Engineer: The target is an FeS cluster biogenesis domain-containing protein from Bacillaceae: MHLTITPEAKVLLDRLNTDNNHYLVLWYDTEGCGCGVNGIPTIRFTNEKDPLDIKVENEVYPILIHKQQATFFAEDMKLDVKGEMFRLSSPEGILNPFISAQSVCVV

The starting design is a nanobody: QLQLVESGGGLVQAGGSLRLSCTASGSVTYEGWFRQGPGKEREFVAYITVSNGNTYYADSVKGRFTISRDNAKNTLYLQMNSLKSEDTAVYYCAAVAADDDDLLVWGKGTRVTVSS

Predicted complex (target, then binder):
Amino acid sequence: MHLTITPEAKVLLDRLNTDNNHYLVLWYDTEGCGCGVNGIPTIRFTNEKDPLDIKVENEVYPILIHKQQATFFAEDMKLDVKGEMFRLSSPEGILNPFISAQSVCVV
Amino acid sequence: QLQLVESGGGLVQAGGSLRLSCTASGSVTYEGWFRQGPGKEREFVAYITVSNGNTYYADSVKGRFTISRDNAKNTLYLQMNSLKSEDTAVYYCAAVAADDDDLLVWGKGTRVTVSS
């Protein structure tokens, strides 16, 4: 499992990480879903590592995903910036088109 | 070129309701509402996936706002209920173009003012 982080996304992540969080976590968020049966892939900062977390390969951040949530993501992914927001995508399509800076910082 | 035009903003009393509209000039795959309050950064409000109708809301508006779409009119709506003074902002429509998933287009915005 690999996440490519574009230079623009790296700059934005660095700007947002004012509390020196050690990890970025891929998170399947069911609390924001309007239907309650579907979630949405997103990202968050964290300083905590769960024993069931596995590493997501990349060259710019320590990235984790909970083993049980990995099925909601792709083997190859990209995090970039569009319109001052993050976008998470894969070769098969967009996973989350609108990740706000505020949602990344929610603990 | 894809264009988005918002309407429906105005002055409303706290506890009141307002419906915003956004008409797109072309096909879109994702469409959403964002807002910028006085002295604040632009924040996410809600979005809809056009192909399946799935919706997602910011916690601050969940249960009070409803996003919907009339695909025949190519028009996005935001029904805002139980309005609070903190909802005062310029509301923007945004969309990902169906023919270019790298193209994110914004509308000009419509002002909503909630008076106490």

How does it sit on the target?

Analyst: Its placement is uncertain, so no contacts can be assigned. All structures and binding effects here are computed, and none is measured. Numbering runs sequentially along each chain, without an antibody scheme.

Engineer: What if the binder takes tyrosine 30 to tryptophan in CDR1, its first binding loop, and aspartate 101 to phenylalanine in CDR3?

Analyst: That is predicted to be damaging, so the starting design stays. Both replacements add aromatic surface, but no reliable placement emerges to explain the result.

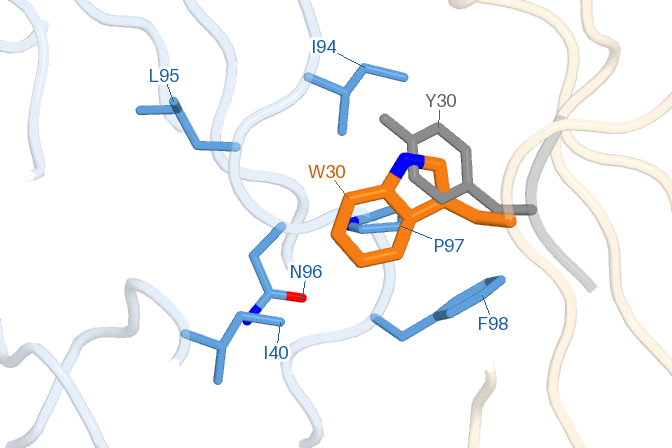
Tyrosine 30 to tryptophan is shown with target Ile94, Pro97 and Phe98, with the old side chain gray, the new one orange and target residues blue. Each close-up shows one of several predicted models, with close polar atoms joined by dashes; a bond that most other predictions lack is treated as absent in the text.

Engineer: And tyrosine 30 to leucine, with tyrosine 56 to threonine beside CDR2?

Analyst: The pair is computed to be unfavorable against the start. Two aromatic rings are lost, though what they might touch is unresolved.

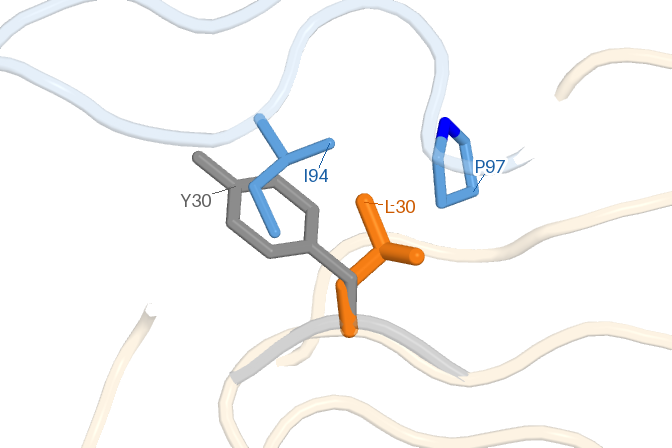
Tyrosine 30 to leucine appears with target Ile94 and Pro97, the old binder overlaid on the new pose.

Engineer: How about tyrosine 30 to glutamate, tyrosine 56 to phenylalanine and, in CDR3, aspartate 102 to threonine?

Analyst: This design is also predicted to be damaging. It shifts a negative charge from CDR3 to CDR1 and removes the hydroxyl at 56, with no dependable contacts to interpret.

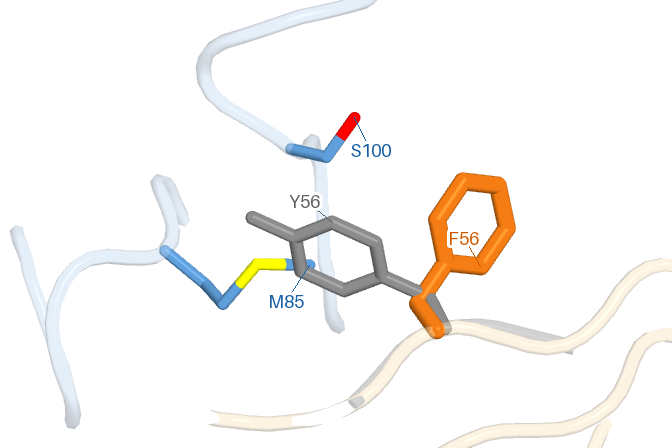
Tyrosine 56 to phenylalanine appears with target Met85 and Ser100, the old binder overlaid on the new pose.

Engineer: What about tyrosine 56 to methionine, with leucine 104 to phenylalanine late in CDR3?

Analyst: They are predicted to be tolerated, about level with the start, and are not kept. Both positions remain largely hydrophobic, and the binder's position remains unsettled.

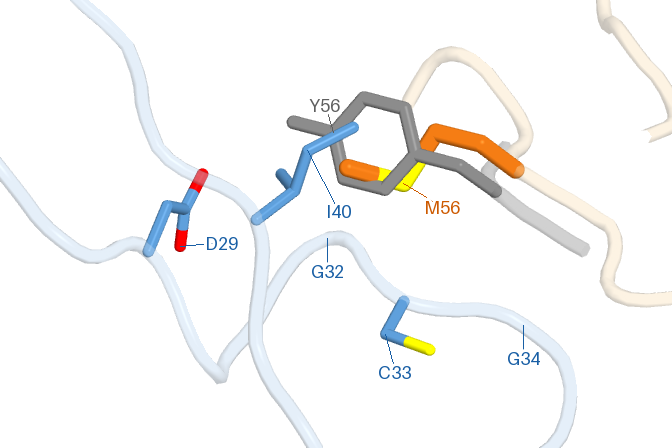
Tyrosine 56 to methionine is shown with target Asp29, Cys33 and Ile40.

Engineer: Within CDR3, what do alanine 97 to aspartate and leucine 104 to glutamine do?

Analyst: They too are predicted to be tolerated, without gain, so the start stands. The more polar loop still yields no clear binding mode.

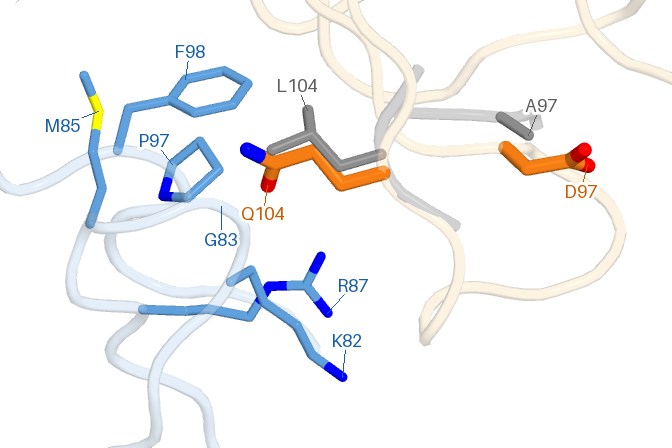
Leucine 104 to glutamine and alanine 97 to aspartate appear with target Lys82, Met85 and Phe98.

Engineer: And tyrosine 56 to alanine with aspartate 101 to tyrosine?

Analyst: That combination is computed to be unfavorable. One site loses a ring and the other gains one, but the complex is too uncertain to suggest a cause.

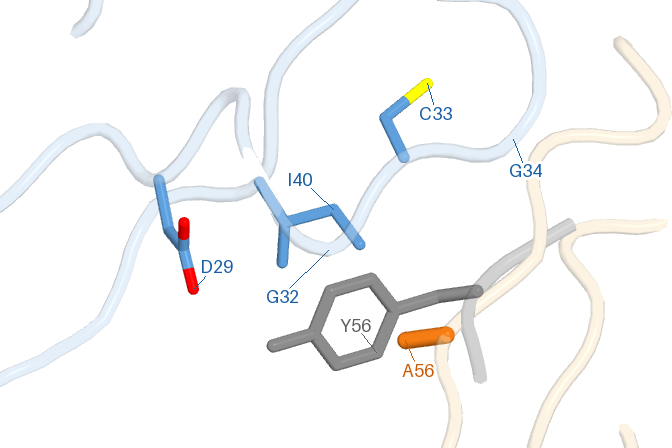
Tyrosine 56 to alanine is shown with target Asp29, Cys33 and Ile40.

Engineer: Suppose tyrosine 30 to leucine comes with threonine 49 to isoleucine in CDR2.

Analyst: It is predicted to be damaging, again without a trustworthy placement. Every design replacing binder Tyr30 has fallen behind, which hints that it is useful, although it never changes alone.

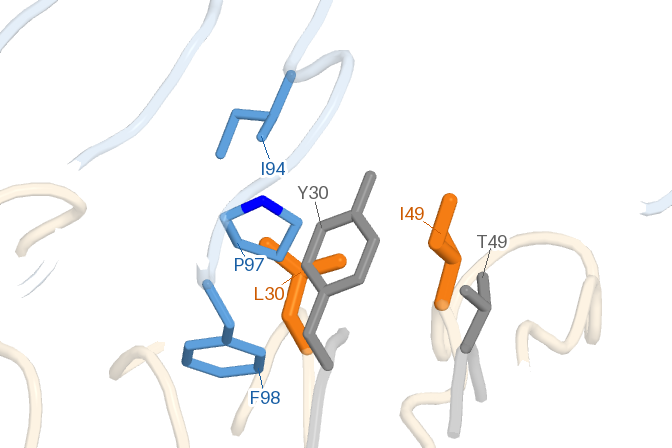
Tyrosine 30 to leucine and threonine 49 to isoleucine appear with target Ile94, Pro97 and Phe98.

Engineer: What about alanine 94 to isoleucine, at the base of CDR3, with aspartate 101 to glutamate?

Analyst: This is predicted to be advantageous and becomes the best design so far. The binder now has a defined placement, with its Ile94 against target Phe98 and a backbone hydrogen bond linking its Glu101 to target Arg87. A larger, branched hydrocarbon plausibly covers that aromatic ring better than alanine, while glutamate keeps the charge on a longer side chain. Neither replacement can take the credit alone.

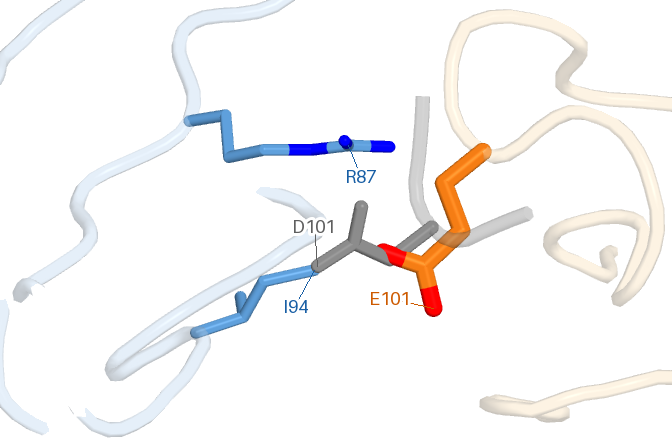
Aspartate 101 to glutamate is shown with target Arg87 and Ile94.

Engineer: From that design, what happens with isoleucine 94 to alanine and alanine 97 to proline?

Analyst: The result is computed to be unfavorable. Binder Ala94 only grazes target Phe98, and binder Val96 loses its contact with that ring, although hydrogen bonds to target Glu31 and Lys82 appear elsewhere. Poorer coverage of the ring is a likely cause. Position 97 has no lasting contact either way, but proline could also constrain the loop.

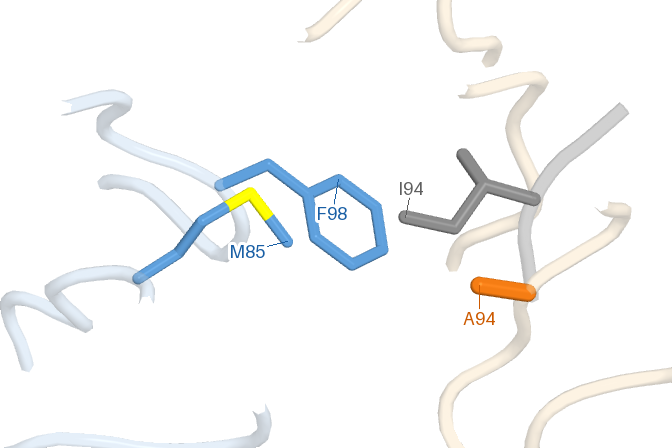
Isoleucine 94 to alanine is shown with target Met85 and Phe98.

Engineer: And glutamate 101 to tyrosine with leucine 104 to phenylalanine?

Analyst: They are predicted to be damaging and are dropped. Binder Tyr101 keeps the backbone bond to target Arg87 and also touches target Ile94. Binder Phe104 keeps leucine's contacts with target Lys82 and Phe98 and adds Arg87. Binder Glu41 leaves target Gln102, but with so much retained or gained, the contacts do not explain the decline.

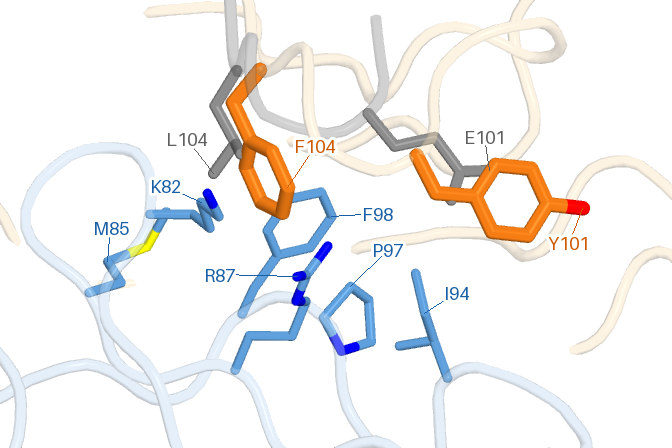
Leucine 104 to phenylalanine and glutamate 101 to tyrosine appear with target Lys82, Arg87, Ile94 and Phe98.

Engineer: How about tyrosine 47 to valine just before CDR2, isoleucine 94 to leucine and glutamate 101 to aspartate?

Analyst: Against the best design so far, this is computed to be unfavorable. Binder Leu94 still meets target Phe98, and binder Asp101 keeps the backbone bond to target Arg87. However, binder Tyr47 spans target Pro97 and Phe98, whereas valine reaches only Phe98. Aromatic rings sit well against proline, so that loss may matter, though the replacements are not separated.

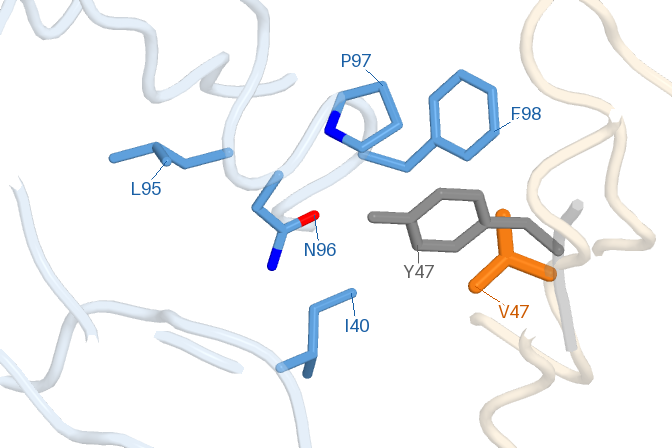
Tyrosine 47 to valine is shown with target Ile40, Pro97 and Phe98.

Engineer: What do valine 96 to aspartate and leucine 104 to tryptophan do in CDR3?

Analyst: They are predicted to be severely damaging, and the placement becomes uncertain again. Binder Val96 and Leu104 both lie against target Phe98 beforehand. Burying a carboxylate beside that ring would probably be costly, and tryptophan may be too bulky. Either could be responsible.

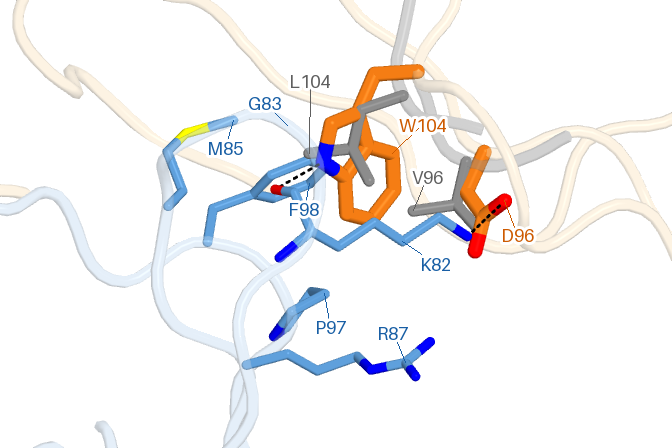
Leucine 104 to tryptophan and valine 96 to aspartate appear with target Lys82, Met85 and Phe98.

Engineer: And alanine 97 to aspartate with leucine 104 to tyrosine?

Analyst: This pair is computed to be favorable, and both carry forward. Binder Tyr104 retains leucine's contacts with target Lys82 and Phe98, extends to Gly83 and Met85, and hydrogen bonds to the backbone of target Pro97. Elsewhere the binder gains contacts with target Glu31, Cys33 and Gly34.

Binder Asp97 has no persistent partner, and its earlier pairing with glutamine at 104 brings no gain. That points tentatively to tyrosine, which offers a broad ring plus a hydroxyl that phenylalanine lacks.

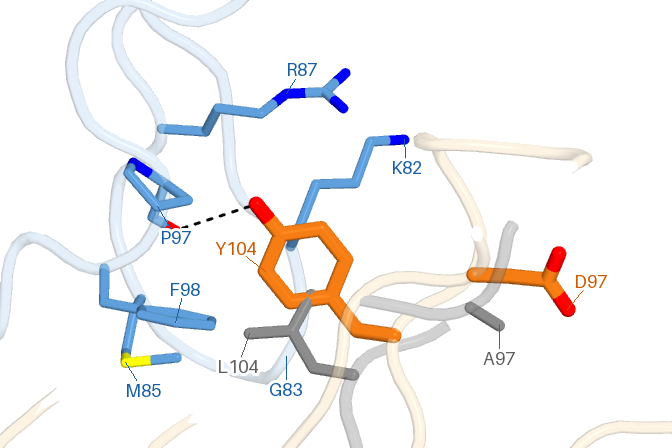
Leucine 104 to tyrosine and alanine 97 to aspartate appear with target Lys82, Gly83, Met85, Pro97 and Phe98.

Engineer: What about a replacement in each loop: threonine 29 to serine, threonine 49 to valine and leucine 103 to lysine?

Analyst: Together they are predicted to be advantageous, giving a new best design so far. None of these positions consistently touches the target before or after, so any effect seems indirect. Binder Phe44 now meets target Val37, and binder Asp59 bonds backbone to backbone with target Gly36. Meanwhile, binder Thr55, Tyr56 and Tyr57 lose contacts with target Gly34, Cys33 and Gly32, respectively. This glycine-rich target loop may settle better, but the contacts do not show why.

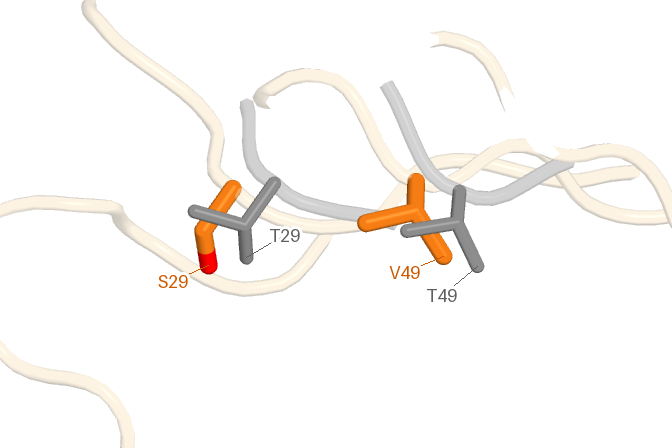
Threonine 29 to serine and threonine 49 to valine are shown, with no target residue near enough to draw.

Engineer: How do tyrosine 56 to valine, aspartate 102 to tryptophan and tyrosine 104 to glutamine fare?

Analyst: They are computed to be strongly unfavorable, leaving no reliable placement. Beforehand, binder Tyr56 rests on target Ile40, binder Asp102 touches target Lys82 and forms a salt bridge with target Arg87, and binder Tyr104 covers the patch around target Met85 and Phe98. Losing two rings and a complementary charge together probably removes too much support.

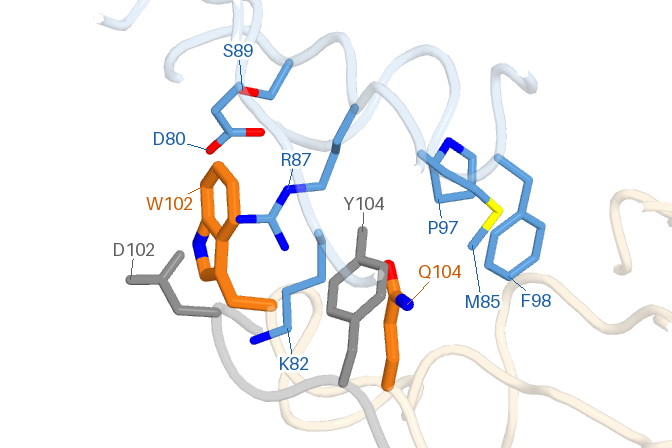
Tyrosine 104 to glutamine and aspartate 102 to tryptophan appear with target Lys82, Met85, Arg87 and Phe98.

Engineer: And tyrosine 47 to valine with aspartate 102 to glutamate?

Analyst: That is predicted to be severely damaging. Binder Glu102 forms salt bridges with both target Lys82 and Arg87, but binder Val47 gives up tyrosine's contacts with target Ile40 and Pro97, keeping only Phe98. The binder shifts, and its Phe44 and Asp59 lose their hold on target Val37 and Gly36. Both designs with valine at 47 fall behind, suggesting that the ring matters, though the longer glutamate could contribute.

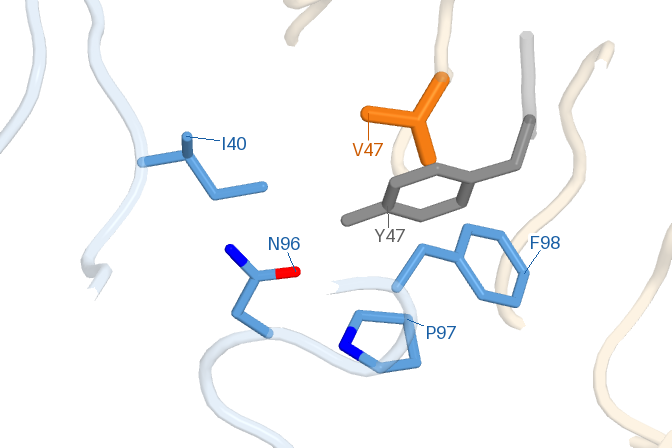
Tyrosine 47 to valine is shown with target Ile40, Asn96, Pro97 and Phe98.

Engineer: Which design is best overall?

Analyst: It is the one carrying Ser29, Val49, Ile94, Asp97, Glu101, Lys103 and Tyr104. It is computed to be far more favorable than the start, with a confidently modelled interface.

Its sequence is: QLQLVESGGGLVQAGGSLRLSCTASGSVSYEGWFRQGPGKEREFVAYIVVSNGNTYYADSVKGRFTISRDNAKNTLYLQMNSLKSEDTAVYYCIAVDADDEDKYVWGKGTRVTVSS

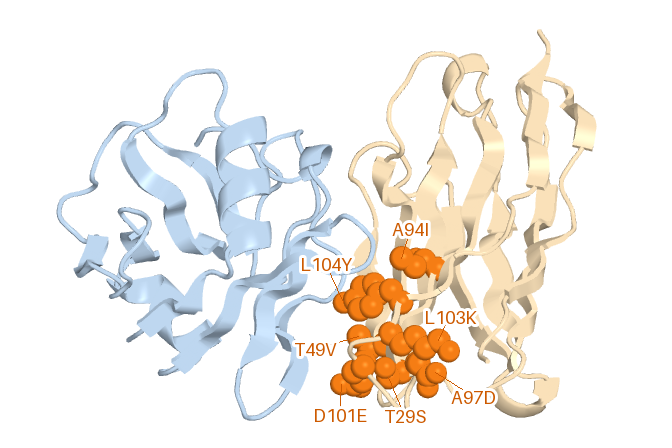
The whole final complex shows the target in pale blue and the binder in pale orange, with side chains that differ from the start as orange spheres.

Engineer: So what does this target want from a binder?

Analyst: The predictions favor hydrophobic cover around target Phe98 and the nearby Pro97 and Met85. The binder supplies it through aliphatic Ile94 and Val96 and aromatic Tyr30, Phe34, Tyr47 and Trp106, with Tyr104 offering both a ring and a hydrogen bond to the target backbone.

Around that core, they favor binder Asp102 facing target Lys82 and Arg87, and a backbone bond between binder Glu101 and target Arg87. Binder Phe44 and Tyr56 place rings against target Val37 and Ile40, while binder Asp59 and Lys62 hydrogen bond to the same target loop.

They disfavor designs that shrink binder position 47 or 94, replace Tyr30, pair a charge at 96 with tryptophan at 104, or remove Tyr56, Asp102 and Tyr104 together. Because the replacements come in groups, each single-position preference is an inference. Extra contacts at the edge do not appear to make up for a poorly covered hydrophobic core.